# Mutating a minibinder against a DUF2218 protein

The target is a DUF2218 domain-containing protein from unclassified Porticoccaceae.

Target sequence: MQIATSCFETLKAISYLKKFCRHFAHKLPTKFDHTGGYVDFPFGDCWLRIKGNVITIRLEAETSDSLAKMEGVVGSHMERFAFRDEVKLSWVRQ

Starting binder: SREEEEAEEAVRLIREFLRARKERPGARASPEVLERVVRLFRRFRKAGSEEDRREFYEYIASP

In silico complex, binder last:
């Protein structure tokens, strides 16, 4: 199991989480509320959690290649939704 | 074999799903359909062509 984590601080955490999850709900099995979310990728699992003003994103995949694909897709989409905060996600692999 | 037949059916269902998305980009699939397609992709990762897998990735990755 390969794991990557990223987090960032924003006053718009709930708004960004909802935008992210609403986008993927059109394409993939997705569940979310104001505290967190889950997106079911064919190449892995994506969890989001809000605690205070911090969004934490956790990616899990069976292979490093699949994890890199998820980092790319998830990263680019969240950065687009959070562009006003100029967010750039960094991933920490375990 | 039974497993080969299941894999072939999974490929057919995934291809039909992707074709429908190209023909009607704004239409939305039901949650049940999305769950089934993803489950089939996970179970039968090697089934189908490289093109099938690339198309699904592009569908997911699009803005």
């Amino acid at each position: 199991m390969q794991i990557a984590t990223s987090c960032f601080e924003t006053l718009k955490a709930i708004s960004y989480l909802k935008k992210f999850c609403r986008h993927f709900a059109h394409k993939l099995p997705t569940k979310f509320d104001h505290t967190g979310g889950y997106v079911d990728f064919p190449f892995g699992d994506c969890w989001l959690r809000i605690k205070g003003n911090v969004i934490t994103i956790r990616l899990e995949a069976e292979t490093s290649d699949s994890l890199a694909k998820m980092e790319g897709v998830v990263g680019s989409h969240m950065e687009r939704f959070a562009f006003r905060d100029e967010v750039k996600l960094s991933w920490v692999r375990q | 074999s039974r497993e080969e037949e299941e894999a072939e059916e999974a490929v057919r269902l995934i291809r039909e799903f992707l074709r429908a998305r190209k023909e009607r980009p704004g239409a939305r699939a039901s949650p049940e359909v999305l769950e089934r397609v993803v489950r089939l992709f996970r179970r039968f990762r090697k089934a189908g062509s490289e093109e099938d897998r690339r198309e699904f990735y592009e569908y997911i990755a699009s803005p």

All structures and binding effects here are computed predictions, not measurements.

## Glutamate 35 to proline, isoleucine 60 to leucine

Binder Glu35 touches target Pro29, while Ile60 contacts target Leu28, Phe41, Pro42 and Phe43 and hydrogen-bonds through its backbone to Lys27. Which way do these mutations shift affinity?

Result: Predicted affinity drops sharply. Leu60 loses target Lys27 and Phe41, although binder Ala29 gains a backbone hydrogen bond to target His26. Pro35 keeps its contact but may distort helix 2, so either mutation could be responsible.

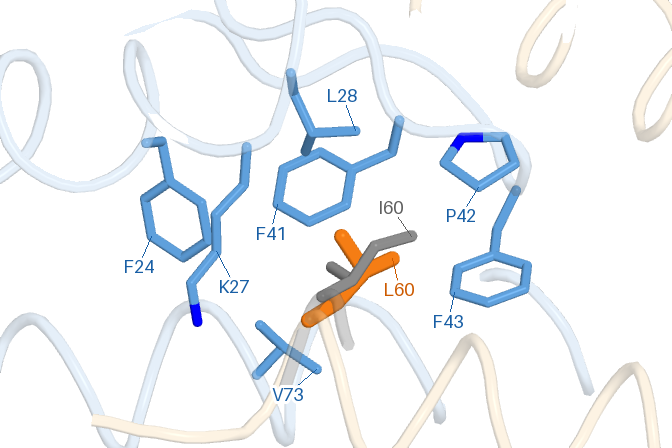
Isoleucine 60 to leucine near target Lys27, Leu28 and Phe41, with the old side chain gray, the new orange and the target blue. Here and below, any dashes link polar atoms that lie close in one sampled model; the description keeps to bonds found in a majority of the models.

## Proline 63 to isoleucine

The binder's terminal Pro63 grazes target His23, Lys27, His77 and Arg80. Is this variant worth making for tighter binding?

Result: No, it is predicted to bind far worse and cannot be reliably placed. Proline's rigidity may steady the binder's tail.

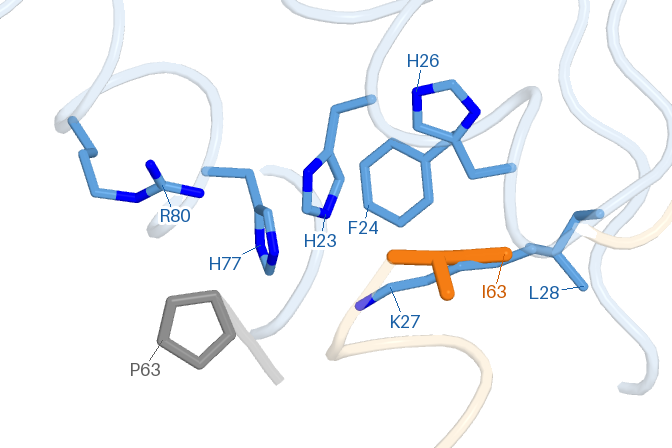
Proline 63 to isoleucine, overlaid on the parent's pose near target His23, His77 and Arg80.

## Tyrosine 59 to phenylalanine, proline 63 to serine

Binder Tyr59 rests on target Lys27 and hydrogen-bonds to it through the backbone; Pro63 brushes the same residue. Does this pair strengthen or weaken the complex?

Result: It weakens the modelled complex. Both positions keep their contacts, leaving the loss unexplained.

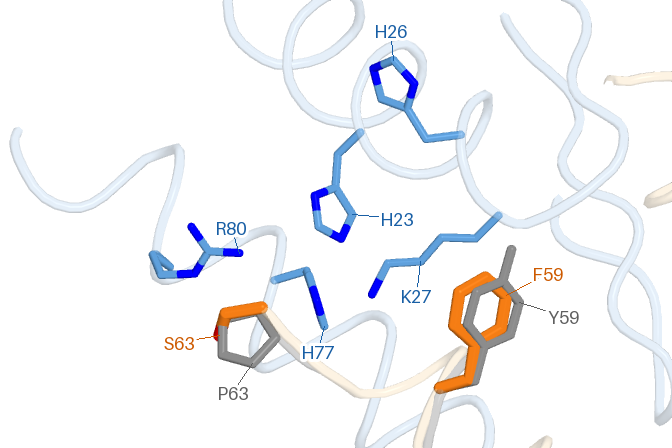
Tyrosine 59 to phenylalanine and proline 63 to serine near target Lys27 and His77.

## Leucine 34 to lysine, arginine 42 to lysine

In binder helix 2, Leu34 touches target Lys27, Leu28 and Pro29. Arg42 forms salt bridges with target Asp40 and Asp45 and hydrogen bonds with the Phe41 and Gly44 backbones. Do two lysines make a better or worse binder?

Result: A better one, by prediction, and this becomes the parent. Lys34 keeps the packing and adds a hydrogen bond to target Ala25's backbone; Lys42 keeps the salt bridges but loses Gly44. The new bond may explain the gain, though neither mutation is tested alone.

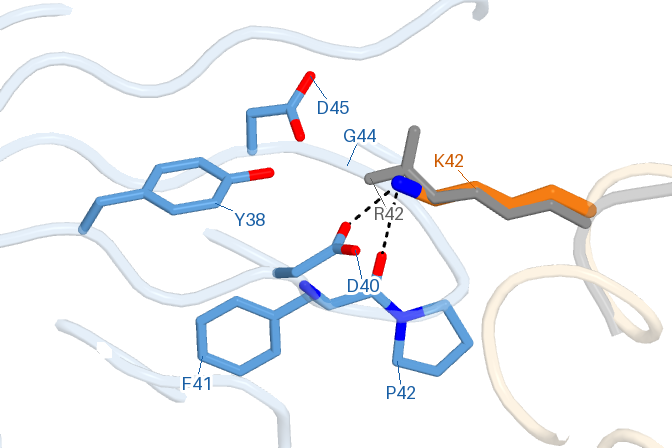
Arginine 42 to lysine near target Asp40 and Asp45.

## Alanine 29 to proline

Ala29, in a binder loop, makes no lasting target contact. What is the net effect of proline here?

Result: A net gain in predicted binding, so the mutation is kept. The proline skims target His26, and target Phe43 trades contact with binder Ile60 for binder Phe41. A stiffer loop may be the benefit.

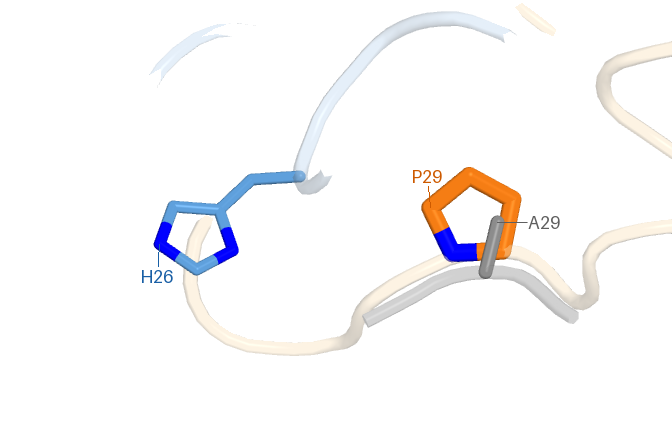
Alanine 29 to proline beside target His26.

## Arginine 39 to alanine, tyrosine 57 to tryptophan

Binder Arg39 has no consistent target partner; Tyr57, in helix 3, lies against target Phe43, Lys69 and Val73. Which way does affinity move?

Result: Steeply downward in the prediction. Trp57 adds target Phe41 and Met70, but binder Lys34 loses target Leu28 and Pro29. Removing Arg39 might unsettle helix 2, though its effect is not isolated.

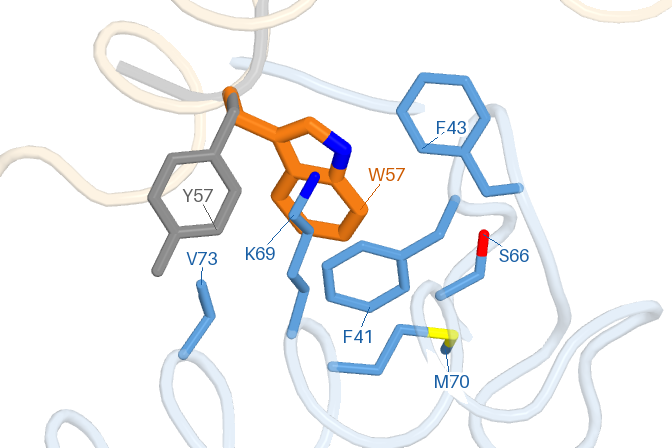
Tyrosine 57 to tryptophan near target Phe43, Met70 and Val73.

## Lysine 34 to arginine

Binder Lys34 bonds to target Ala25 and lies along Lys27, Leu28 and Pro29. Is the arginine variant worth synthesizing?

Result: No, expected binding is much weaker. Arg34 loses target Ala25 and Pro29, and binder Phe41 loses target Phe43. With charge unchanged, lysine's shape appears to matter.

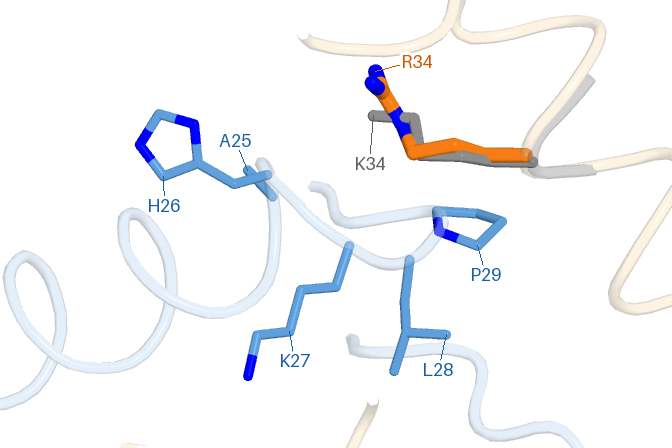
Lysine 34 to arginine near target Ala25 and Pro29.

## Isoleucine 60 to valine, proline 63 to isoleucine

Binder Ile60 contacts target Lys27, Leu28, Phe41 and Pro42, while Pro63 touches the target only lightly. Do these mutations strengthen or weaken the complex?

Result: They greatly weaken the predicted complex, leaving no dependable pose. Ile63 is already harmful alone, so valine's share is unknown.

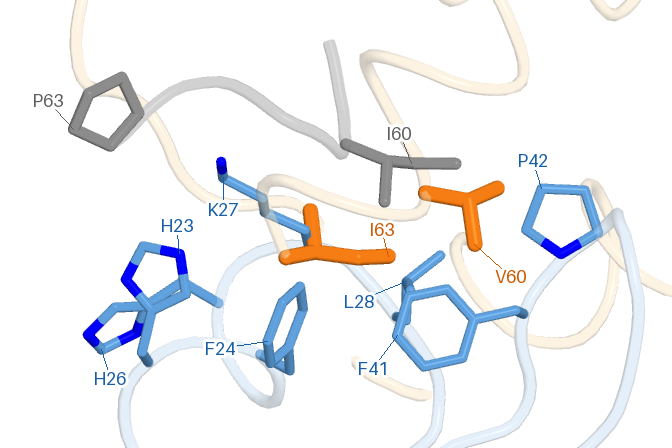
Isoleucine 60 to valine and proline 63 to isoleucine, overlaid on the parent's pose near target Lys27 and Leu28.

## Arginine 45 to glutamine, proline 63 to leucine

Binder loop residue Arg45 forms a salt bridge with target Glu62; Pro63 skims the patch around target His77. Is this variant better or worse?

Result: Far worse as modelled, with no trustworthy placement. Losing the charge pair, the proline or both could explain it.

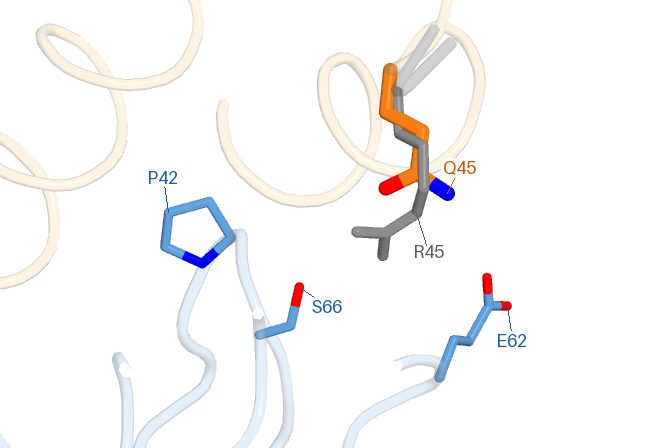
Arginine 45 to glutamine, overlaid on the parent's pose near target Glu62.

## Arginine 28 to alanine, serine 62 to glutamate

In the binder's loops, Arg28 leans on and hydrogen-bonds to target His26, while Ser62 bonds to target Lys27 and His77. What is the net effect?

Result: A large predicted loss. Ala28 hardly reaches His26, and binder Glu62 lacks serine's side-chain bond to Lys27. These losses apparently outweigh a new backbone bond to target His23 and binder Ile60's renewed contact with target Phe43.

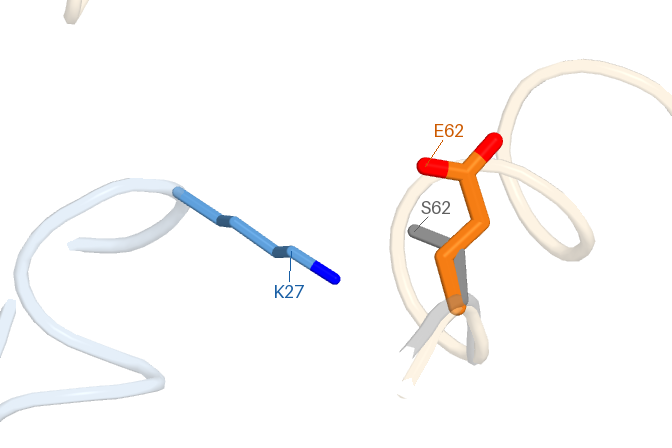
Serine 62 to glutamate beside target Lys27.

## Phenylalanine 17 to tyrosine, arginine 53 to alanine

Binder Phe17 (helix 1) grazes target Lys27, and Arg53 (helix 3) grazes target Phe43. In which direction does affinity shift?

Result: Computed affinity falls a long way. Both light contacts persist, while binder Phe41 loses target Phe43, which hardly explains so large a drop.

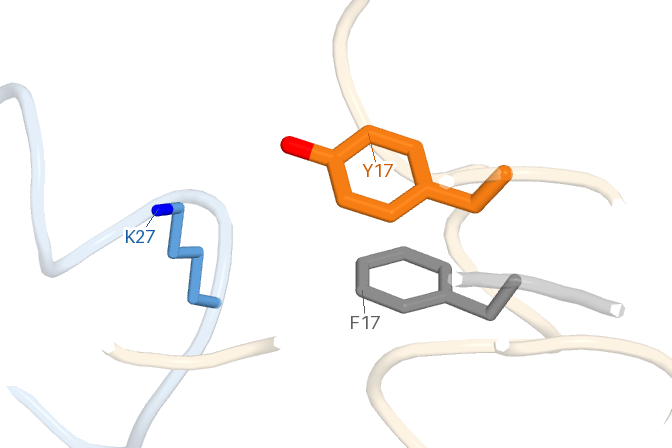
Phenylalanine 17 to tyrosine near target Lys27, with the parent overlaid on the new pose.

## Lysine 34 to tyrosine, arginine 53 to methionine

Binder Lys34 bonds to target Ala25's backbone; Arg53 just reaches target Phe43. Does this variant merit synthesis?

Result: No, predicted binding is far poorer and the pose uncertain. Tyrosine probably cannot mimic lysine's fit, though Met53 may contribute.

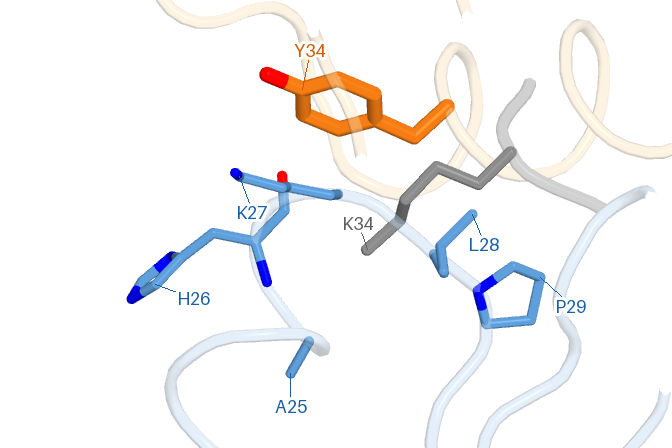
Lysine 34 to tyrosine near target Ala25, Leu28 and Pro29.

## Phenylalanine 56 to methionine, tyrosine 57 to tryptophan

In binder helix 3, Phe56 touches target Pro42, and Tyr57 touches target Phe43, Lys69 and Val73. Does this pair strengthen or weaken the complex?

Result: It strengthens the modelled complex, and both mutations join the parent. Met56 adds target Phe43, and Trp57 adds target Ser66 and Met70. Binder Val38, Lys42 and Arg53 gain contacts with target Pro42, Gly44 and Phe43, respectively. Since tryptophan fares badly alongside Ala39, it may need Arg39 retained or a flexible neighbor at 56.

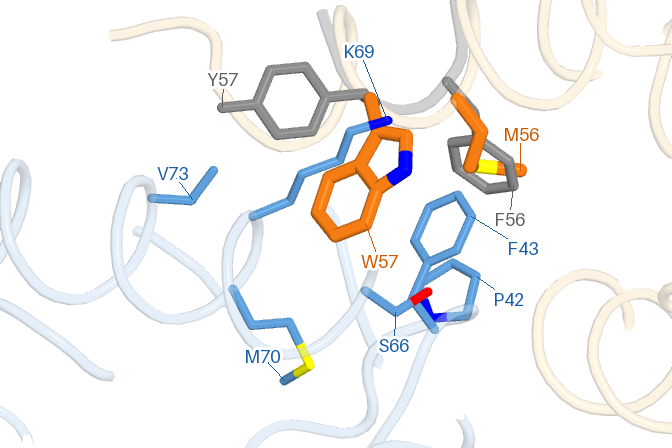
Phenylalanine 56 to methionine and tyrosine 57 to tryptophan near target Pro42, Phe43 and Met70.

## Proline 63 to isoleucine in the current parent

Binder Pro63 still brushes target His23, Lys27, His77 and Arg80. Does isoleucine now make a better or worse binder?

Result: A much worse one, by prediction. The pose changes, and Ile63 grazes only Lys27, again suggesting that proline positions the tail.

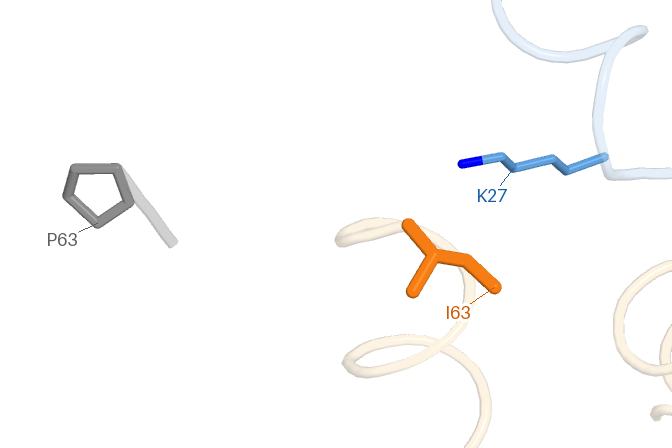
Proline 63 to isoleucine near target Lys27, with the parent overlaid on the new pose.

## Arginine 21 to glutamine, glutamate 55 to arginine

Neither binder Arg21 (helix 1) nor Glu55 (helix 3) consistently touches the target. What is the net effect?

Result: Essentially none on predicted binding, so the parent stays. Both positions remain off the interface, which may explain the tolerance, although binder Ser62 loses its backbone bond to target His77.

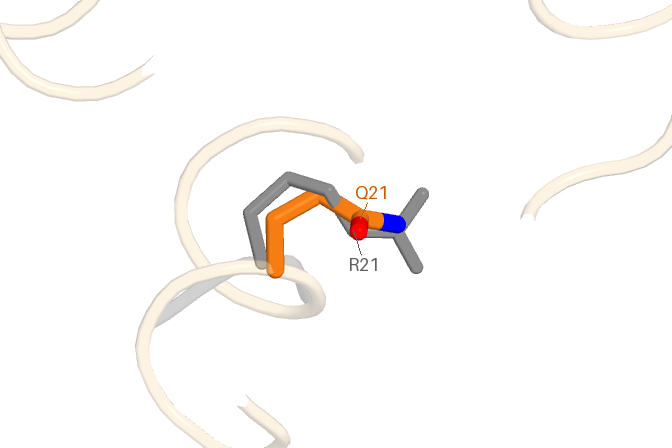
Arginine 21 to glutamine, with no target residue nearby.

## Leucine 13 to isoleucine

Leu13, in binder helix 1, has no stable target contact. Which way does this mutation move affinity?

Result: Sharply downward in the prediction, with no reliable pose. Contacts offer no explanation; beta-branched isoleucine may disturb the binder's own fold.

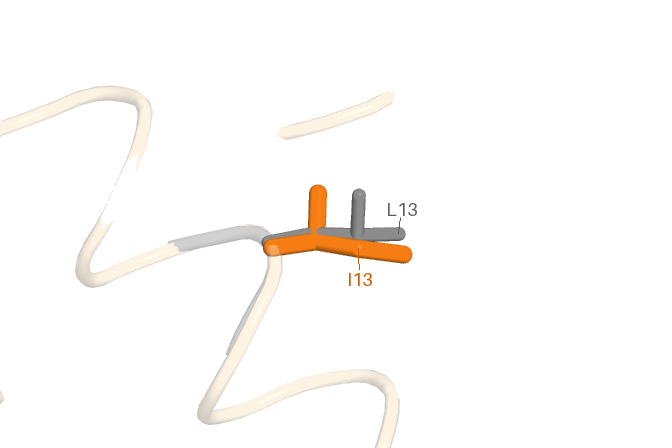
Leucine 13 to isoleucine, overlaid on the parent's pose, with no target residue nearby.

## What this target wants from a binder

The best design is predicted to bind far better than the start, with a confidently modelled interface. It carries alanine 29 to proline, leucine 34 to lysine, arginine 42 to lysine, phenylalanine 56 to methionine and tyrosine 57 to tryptophan.

Final binder: SREEEEAEEAVRLIREFLRARKERPGARPSPEVKERVVRLFKRFRKAGSEEDRREMWEYIASP

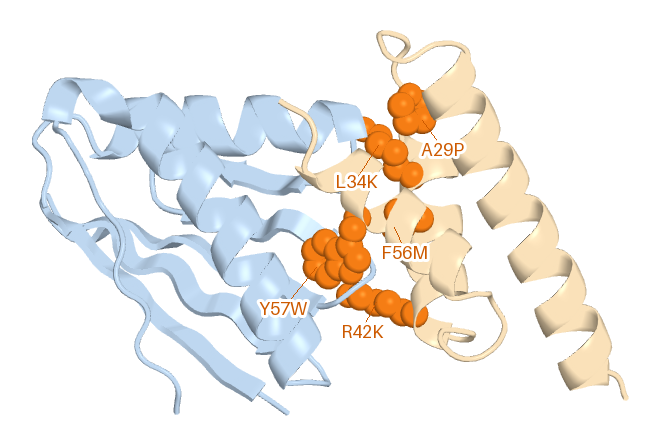
The final complex, with the target pale blue, the binder pale orange and mutated side chains as orange spheres.

The predictions favor hydrophobic cover for target Pro42 and Phe43, supplied by binder Val38, Phe41, Met56, Trp57 and Ile60, with the tryptophan extending to target Met70 and Val73. Around this patch, they favor a positive charge at binder position 42 facing target Asp40 and Asp45, and lysine at 34 reaching target Ala25's backbone. Hydrogen bonds link binder Arg28 to target His26, and binder Tyr59, Ile60 and Ser62 to target Lys27. Prolines are preferred at binder positions 29 and 63 despite their light contacts.

The clearest things to avoid in the binder are arginine at 34 and isoleucine at 13 or 63, each predicted to be very costly alone. Replacing binder Arg28, Arg45, Ile60 or Ser62 also looks risky, though that evidence comes only from paired mutations.